User: The target is a YuzF family protein from Psychrobacillus, and the starting design is a 73-residue minibinder.

Target: MNERSSVEFVSPFDGYVFQAAESLIGTNIAVQTTKNILQGKLTAVAPDHLVVNVGGVPFYVRIQAIVWISPNISK

Starting binder: PSADEIVREAVKLLREGSEESKFEAYNLLMEAVDNGKYEVIEKLLKAIQNGEVPEYRASQILIVLMIKAAKRQ

Co-folded model of the target and the binder:
């Protein structure tokens, strides 16, 4: 019976995104994904996803699906 | 070098697929933004939209550049 090791593929660029986006926690942002735009409060940042709260509903957005983030949100 | 030349080189590097070339592209684009050449951001976005560079190779860099530019303006 073989046990398989996970292959680590975390990029230091995930760290750069994490650090940059972390400064935005608590603010309203717009996130352009490959499919749509979400606007809401950035409540959490992880190395591979963001959590954007839109009207009380948390949206978990994979960073690889994000094209850009607008950090200075106005409606 | 112009914003066009910088982005062209960065796109070429991002298409190479190595981590080293991704760091080189990142450094080129970060230096451009540091020097006030903010148009590299729009040009990189257009390159993604036109299919010139894979989105997953460029999106992290683009996110960082946009946040950096917003804080500097």
């Amino acid at each position: 019976m073989n046990e398989r090791s996970s292959v680590e593929f975390v990029s230091p660029f995930d760290g750069y995104v994490f650090q940059a986006a972390e400064s935005l926690i608590g603010t309203n942002i717009a996130v352009q994904t490959t499919k749509n735009i979400l606007q809401g409060k950035l409540t959490a940042v992880a190395p591979d996803h963001l959590v954007v709260n839109v009207g009380g509903v948390p949206f978990y957005v994979r960073i690889q699906a994000i094209v850009w983030i607008s950090p200075n949100i106005s409606k | 070098p112009s914003a066009d030349e910088i982005v062209r080189e960065a796109v070429k590097l991002l298409r190479e697929g190595s981590e080293e070339s991704k760091f080189e592209a990142y450094n080129l684009l970060m230096e451009a933004v540091d020097n006030g050449k903010y148009e590299v951001i729009e040009k990189l976005l257009k390159a993604i939209q036109n299919g010139e560079v894979p989105e997953y190779r460029a999106s992290q860099i683009l996110i960082v550049l946009m946040i950096k530019a917003a804080k500097r303006q």

How does the binder sit?

Advisor: All structures and binding effects discussed here are computed predictions, not experimental results. The binder mainly uses two helices. From helix 2, E19, K22, F23 and Y26 gather around target F13 and its neighbours. Helix 4 runs across a largely hydrophobic surface that includes target V17, A20, L24, W68 and I69, while L45 from helix 3 also meets target W68.

User: What happens with S to F at position 59, Q to Y at position 60 and M to W at position 66?

Advisor: On helix 4, S59 grazes target I66 and V67, Q60 touches target F13 and V17 and hydrogen-bonds to D14, and M66 lies against target W68 and I69. This mutant is a far poorer predicted binder, with no reliable pose. Three bulky rings may crowd the interface, though their effects cannot be separated.

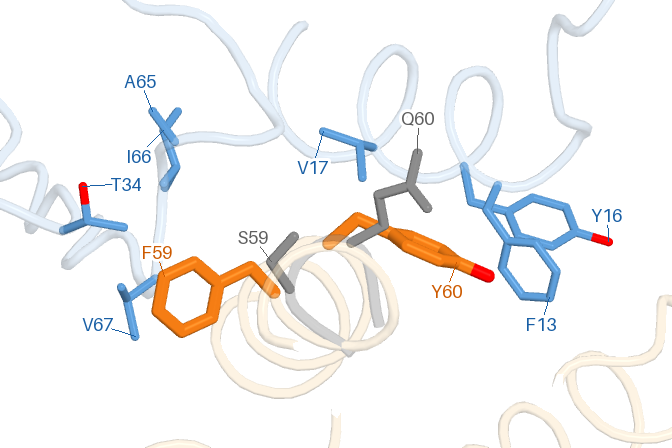
Q to Y at position 60 and S to F at position 59 are overlaid on the earlier pose, with old side chains gray, new ones orange, and target residues including F13 and V67 blue. Dashes in these pictures mark polar contacts in a single prediction; the text goes by what most predictions agree on, which may be fewer bonds.

User: And A to I at position 70?

Advisor: Binder A70, late in helix 4, rests against target P71. The substitution is expected to hurt badly, and the binder's placement becomes uncertain. There may be too little room for a branched side chain.

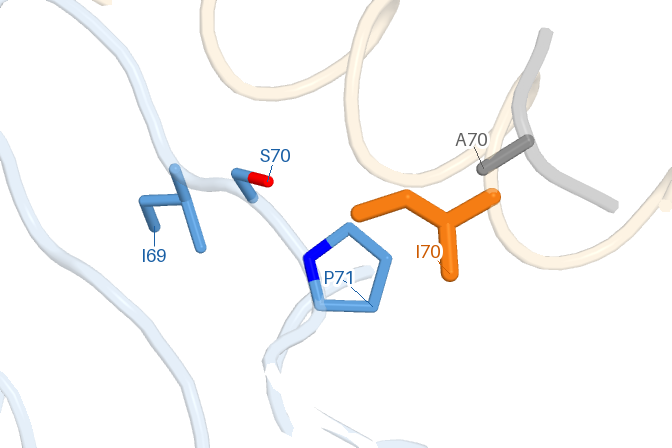
A to I at position 70 is shown beside target I69, S70 and P71.

User: What about L to V at position 45, S to F at position 59 and Q to R at position 60?

Advisor: L45 meets target W68, S59 skims target I66 and V67, and Q60 contacts target F13, D14 and V17. The combination is predicted to be very harmful. No clear pose emerges, so the cause is unresolved, although crowding by phenylalanine is again possible.

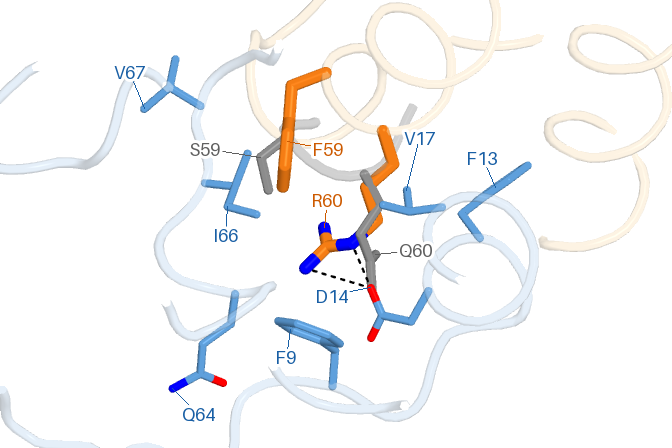
Q to R at position 60 and S to F at position 59 appear with target F13, D14 and V67.

User: How does E to I at position 19 fare?

Advisor: On helix 2, E19 hydrogen-bonds to target S11 and leans on F13. The mutant is a much poorer predicted binder and cannot be placed reliably. Isoleucine's side chain cannot hydrogen-bond, which may matter here.

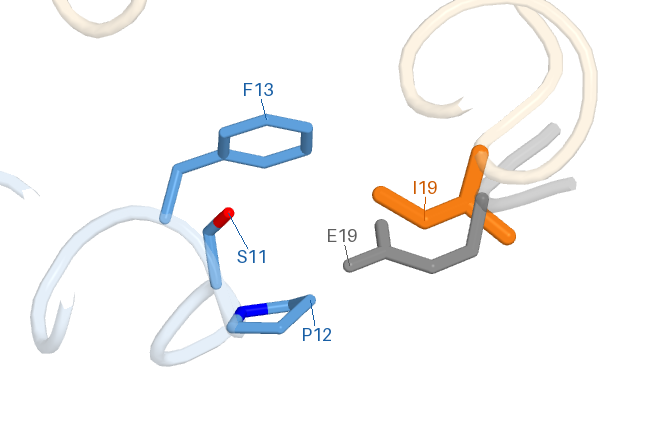
E to I at position 19 is drawn near target S11, P12 and F13.

User: And E to Y at position 19, S to D at position 59 and L to Q at position 62?

Advisor: E19 contacts target S11 and F13, S59 brushes target I66 and V67, and L62, on helix 4, covers target V67 and W68. Together these substitutions are expected to hurt greatly, leaving no dependable pose. Added polarity beside the target's hydrophobic strand is one possible cause, and losing the glutamate is another.

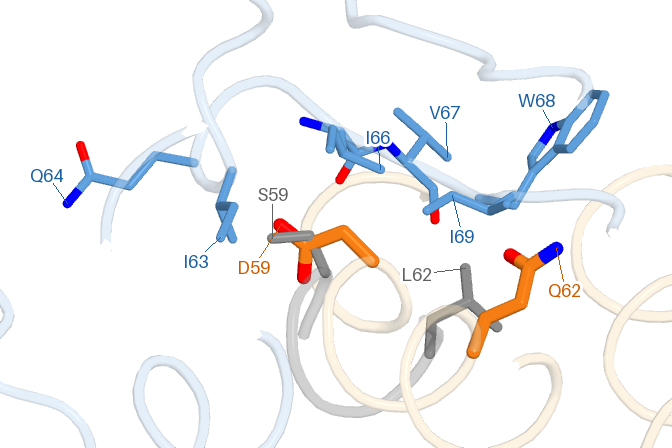
S to D at position 59 and L to Q at position 62 appear with target I66, V67 and W68.

User: What about K to N at position 22, F to L at position 23 and L to G at position 45?

Advisor: K22 lies along target F13, F23 touches target P12, F13 and Y16, and L45 meets target W68. This mutant is a poorer predicted binder, with an uncertain pose. All three side chains shrink, probably giving up hydrophobic contact, and glycine may also loosen helix 3.

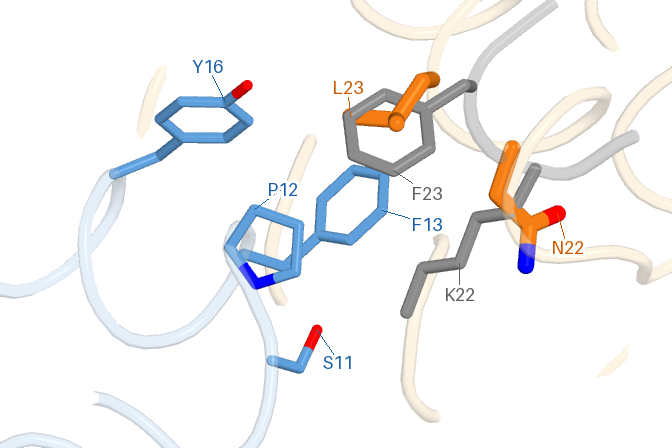
F to L at position 23 and K to N at position 22 are shown by target P12, F13 and Y16.

User: And K to F at position 22 alone?

Advisor: Binder K22 has target F13 as its partner. Replacing it is predicted to be very harmful, and no trustworthy pose results. Lysine's flexible chain or its charge may suit this spot in a way that a rigid ring does not.

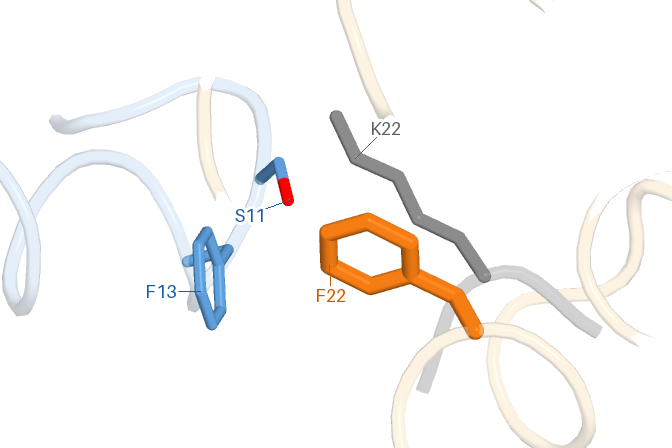
K to F at position 22 is drawn with target S11 and F13.

User: What does L to K at position 62 do?

Advisor: L62 sits against target V67 and W68. Lysine is expected to hurt severely. The pose is unresolved, but a charge on this hydrophobic patch is plausibly costly.

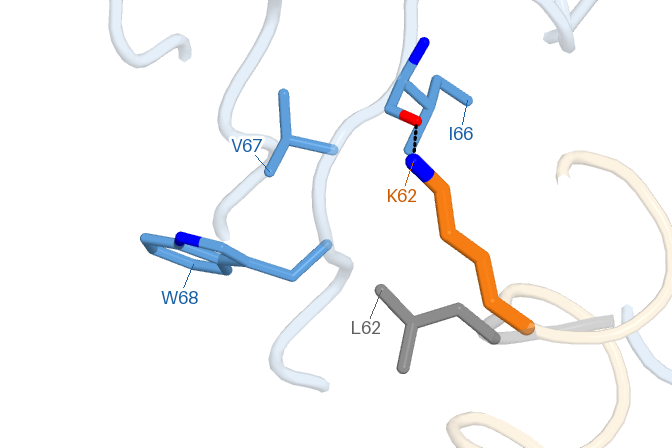
L to K at position 62 appears beside target I66, V67 and W68.

User: And E to R at position 55?

Advisor: E55, early in helix 4, touches target V67. This mutant is a better predicted binder and replaces the starting design as the running best. R55 reaches target T34 and hydrogen-bonds to the backbone of target Q64 and I66. Binder Y56 also gains contact with target Q64, and binder S59 bonds to the backbone of target V67. Arginine's long reach and hydrogen-bond donors probably suit the exposed backbone carbonyls.

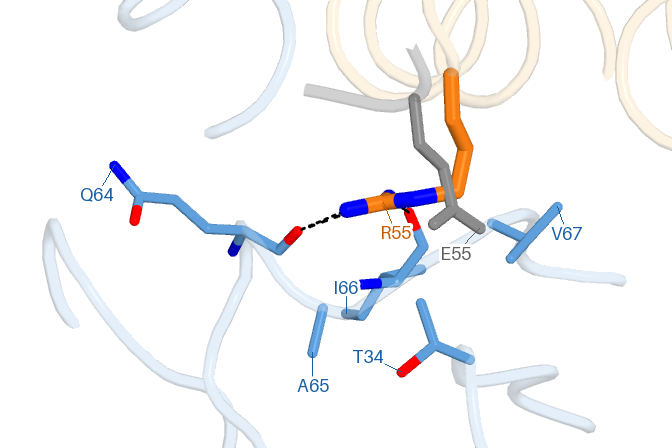
E to R at position 55 is shown with target T34, Q64, I66 and V67.

User: What about F to H at position 23?

Advisor: In the running best, F23 rests on target F13 and Y16. The substitution is predicted to be harmful. H23 touches target P12 and F13 and hydrogen-bonds to Y16; binder I67 gains target A21, while binder Y56 loses target Q64. The new bond may not repay the loss of a more hydrophobic ring.

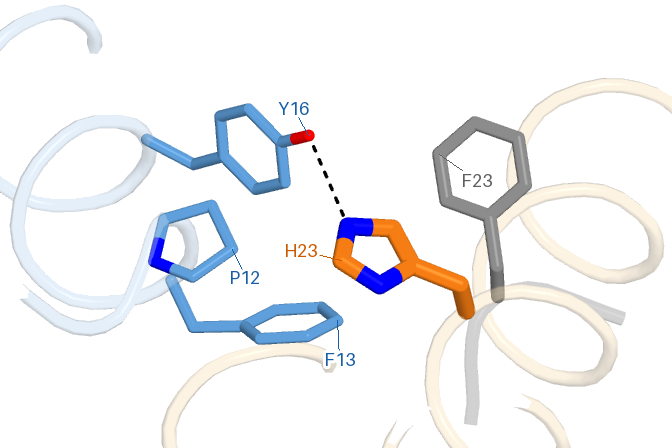
F to H at position 23 is drawn among target P12, F13 and Y16.

User: And F to W at position 23, Y to W at position 26 and I to V at position 67?

Advisor: F23 and Y26 both meet target F13 and Y16, while I67, on helix 4, touches target A20 and L24. The set is expected to help, and all three join R55 in the running best. W23 adds target P12, binder W26 and V67 keep their predecessors' partners, and binder I61 loses target F13. Broader rings may cover the aromatic patch better, but no single substitution can be credited.

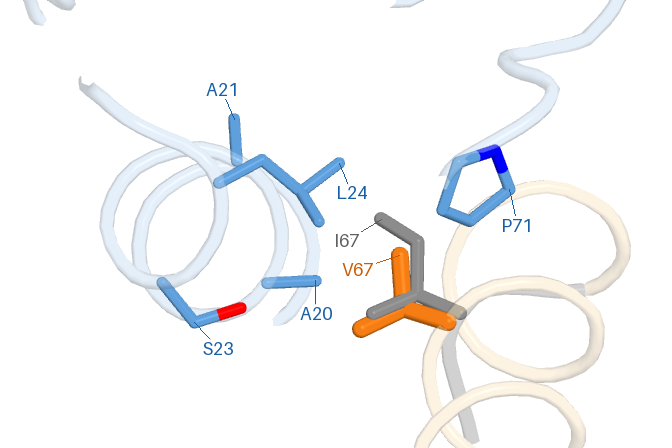
I to V at position 67 appears near target A20 and L24.

User: What about K to E at position 22, R to Y at position 55 and S to L at position 59?

Advisor: K22 touches target F13, R55 meets target T34 and bonds to the backbone of Q64 and I66, and S59 bonds to the backbone of target V67. The result is a far poorer predicted binder with no settled pose. Losing those hydrogen bonds could explain it, as could the charge reversal at position 22.

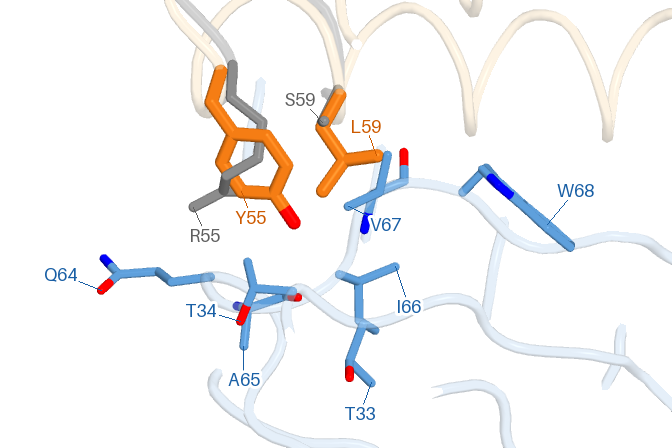
S to L at position 59 and R to Y at position 55 are overlaid on the earlier pose near target T34, Q64 and V67.

User: And R to L at position 55, I to Y at position 63 and V to Y at position 67?

Advisor: R55 bonds to the target backbone, binder I63 nestles among target V17, I66, W68 and I69, and binder V67 meets target A20 and L24. These substitutions are predicted to be very harmful, and placement is unreliable. Leucine cannot make arginine's bonds, and the tyrosines may overfill helix 4's contact face.

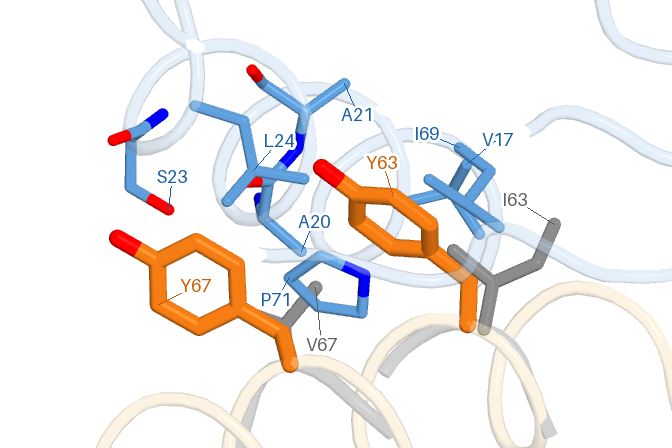
I to Y at position 63 and V to Y at position 67 are overlaid on the earlier pose near target V17, A20, L24 and I69.

User: How does W to F at position 26 fare?

Advisor: W26 lies against target F13 and Y16. Phenylalanine is expected to hurt greatly. It keeps both partners and binder I61 regains target F13, but binder Y56 loses a hydrogen bond to target D14, and binder I63 loses target W68. The larger ring may help set how helix 4 sits.

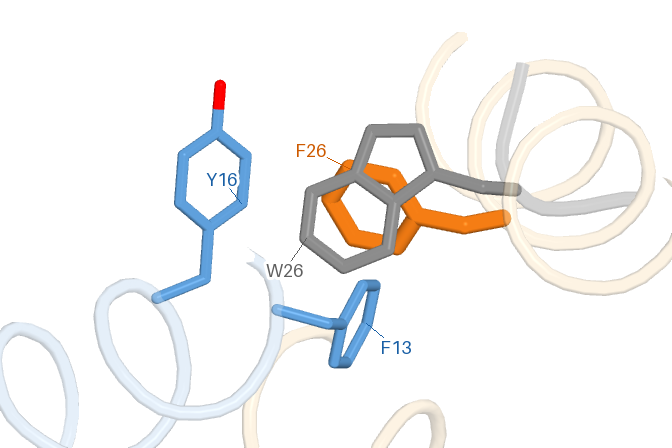
W to F at position 26 is shown against target F13 and Y16.

User: And E to R at position 19?

Advisor: E19 now only grazes target S11, P12 and F13. The mutant is a much poorer predicted binder, without a reliable pose. Such faint contacts do not explain this, though every replacement tried here removes a negative charge, which may matter.

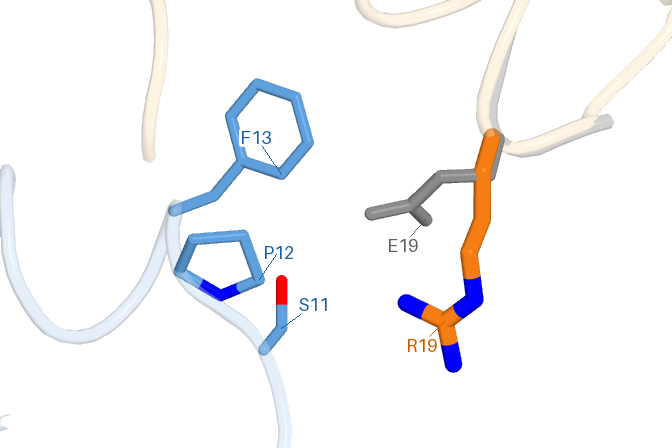
E to R at position 19 is overlaid on the earlier pose beside target S11, P12 and F13.

User: What about Y to D at position 56?

Advisor: On helix 4, Y56 hydrogen-bonds to target D14 and touches Q64. The substitution is predicted to be helpful and enters the running best. D56 makes no lasting contact with the target, so the contacts leave the gain unexplained.

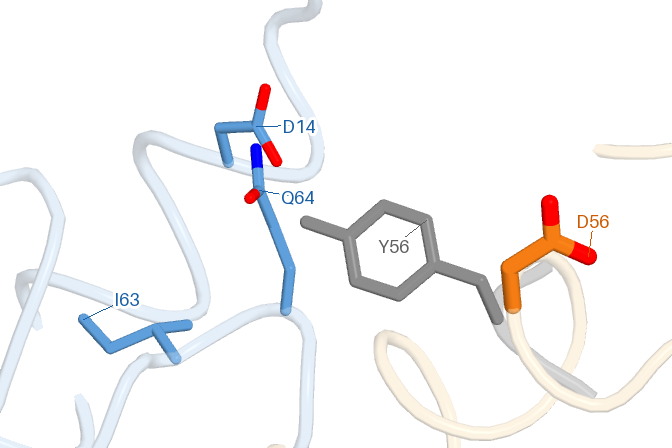
Y to D at position 56 appears with target D14 and Q64.

User: And W to F at position 26, D to Y at position 56 and V to I at position 67?

Advisor: W26 covers target F13 and Y16, D56 has no regular partner, and binder V67 meets target A20 and L24. This mutant is a far poorer predicted binder. F26 and I67 keep those partners, and Y56 touches target Q64. Binder E19 bonds to target S11 and binder I61 and V64 gain target F13, but binder I63 loses target V17. The earlier single substitutions suggest that F26 and Y56 both contribute.

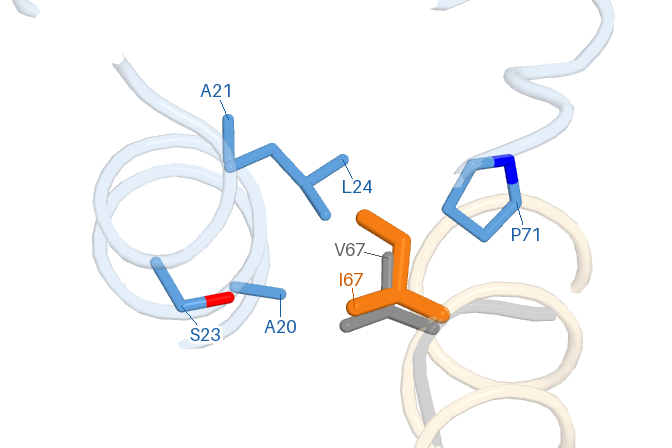
V to I at position 67 is drawn beside target A20 and L24.

User: What about V to A at position 53, D to Y at position 56 and I to V at position 61?

Advisor: V53 sits in a binder loop, D56 and I61 in helix 4, and none consistently touches the target. The combination is expected to hurt badly, with no clear pose. Restoring tyrosine may contribute, and the smaller side chains might weaken the binder's own packing.

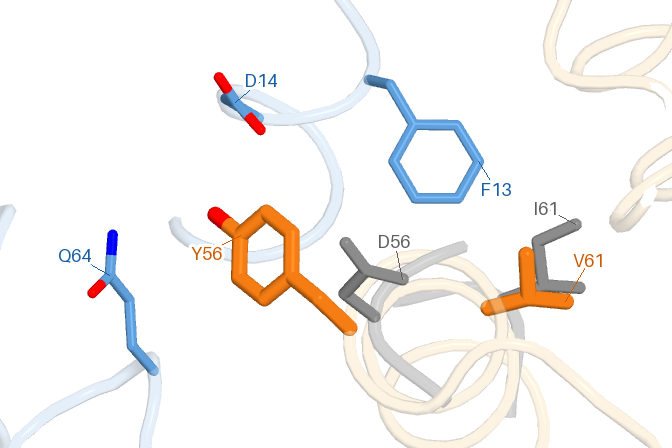
D to Y at position 56 and I to V at position 61 appear with target F13, D14 and Q64.

User: Which design is best overall?

Advisor: It carries F to W at position 23, Y to W at position 26, E to R at position 55, Y to D at position 56 and I to V at position 67. It is a far better predicted binder than the start, with a confidently modelled interface.

Final binder: PSADEIVREAVKLLREGSEESKWEAWNLLMEAVDNGKYEVIEKLLKAIQNGEVPRDRASQILIVLMVKAAKRQ

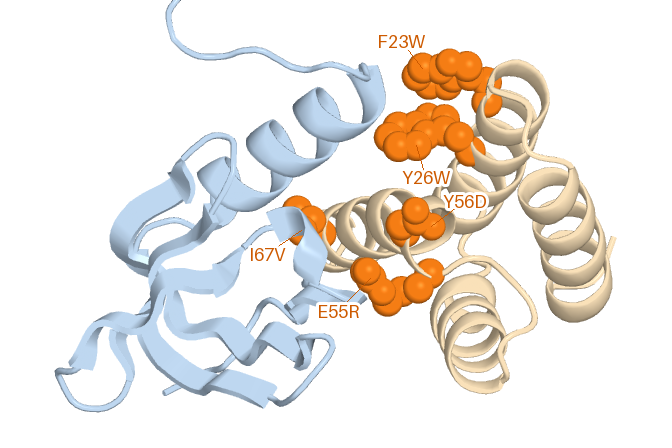
The whole final complex shows the target in pale blue and the binder in pale orange, with side chains that differ from the start as orange spheres.

User: What does this target want from a binder?

Advisor: The predictions favor large aromatics at binder positions 23 and 26 over target F13 and Y16, with the clearest case for tryptophan at 26, and K22 alongside. They favor aliphatic side chains, binder L45, L62, I63 and M66, around target W68, and compact ones, binder V64, V67 and A70, against target V17, A20 and P71 respectively.

Polar contacts frame this hydrophobic centre: binder R55 and S59 bond to the target backbone, Q60 to target D14 and K71 to target S23. Binder E19 and D56 are also favored despite lacking steady contacts.

The predictions argue against extra bulk at binder position 70, lysine at 62, histidine at 23 and phenylalanine at 22 or 26. Large rings along helix 4's contact face also look unfavorable, although they appear only in combined substitutions. An added hydrogen bond or contact does not by itself make a better predicted binder.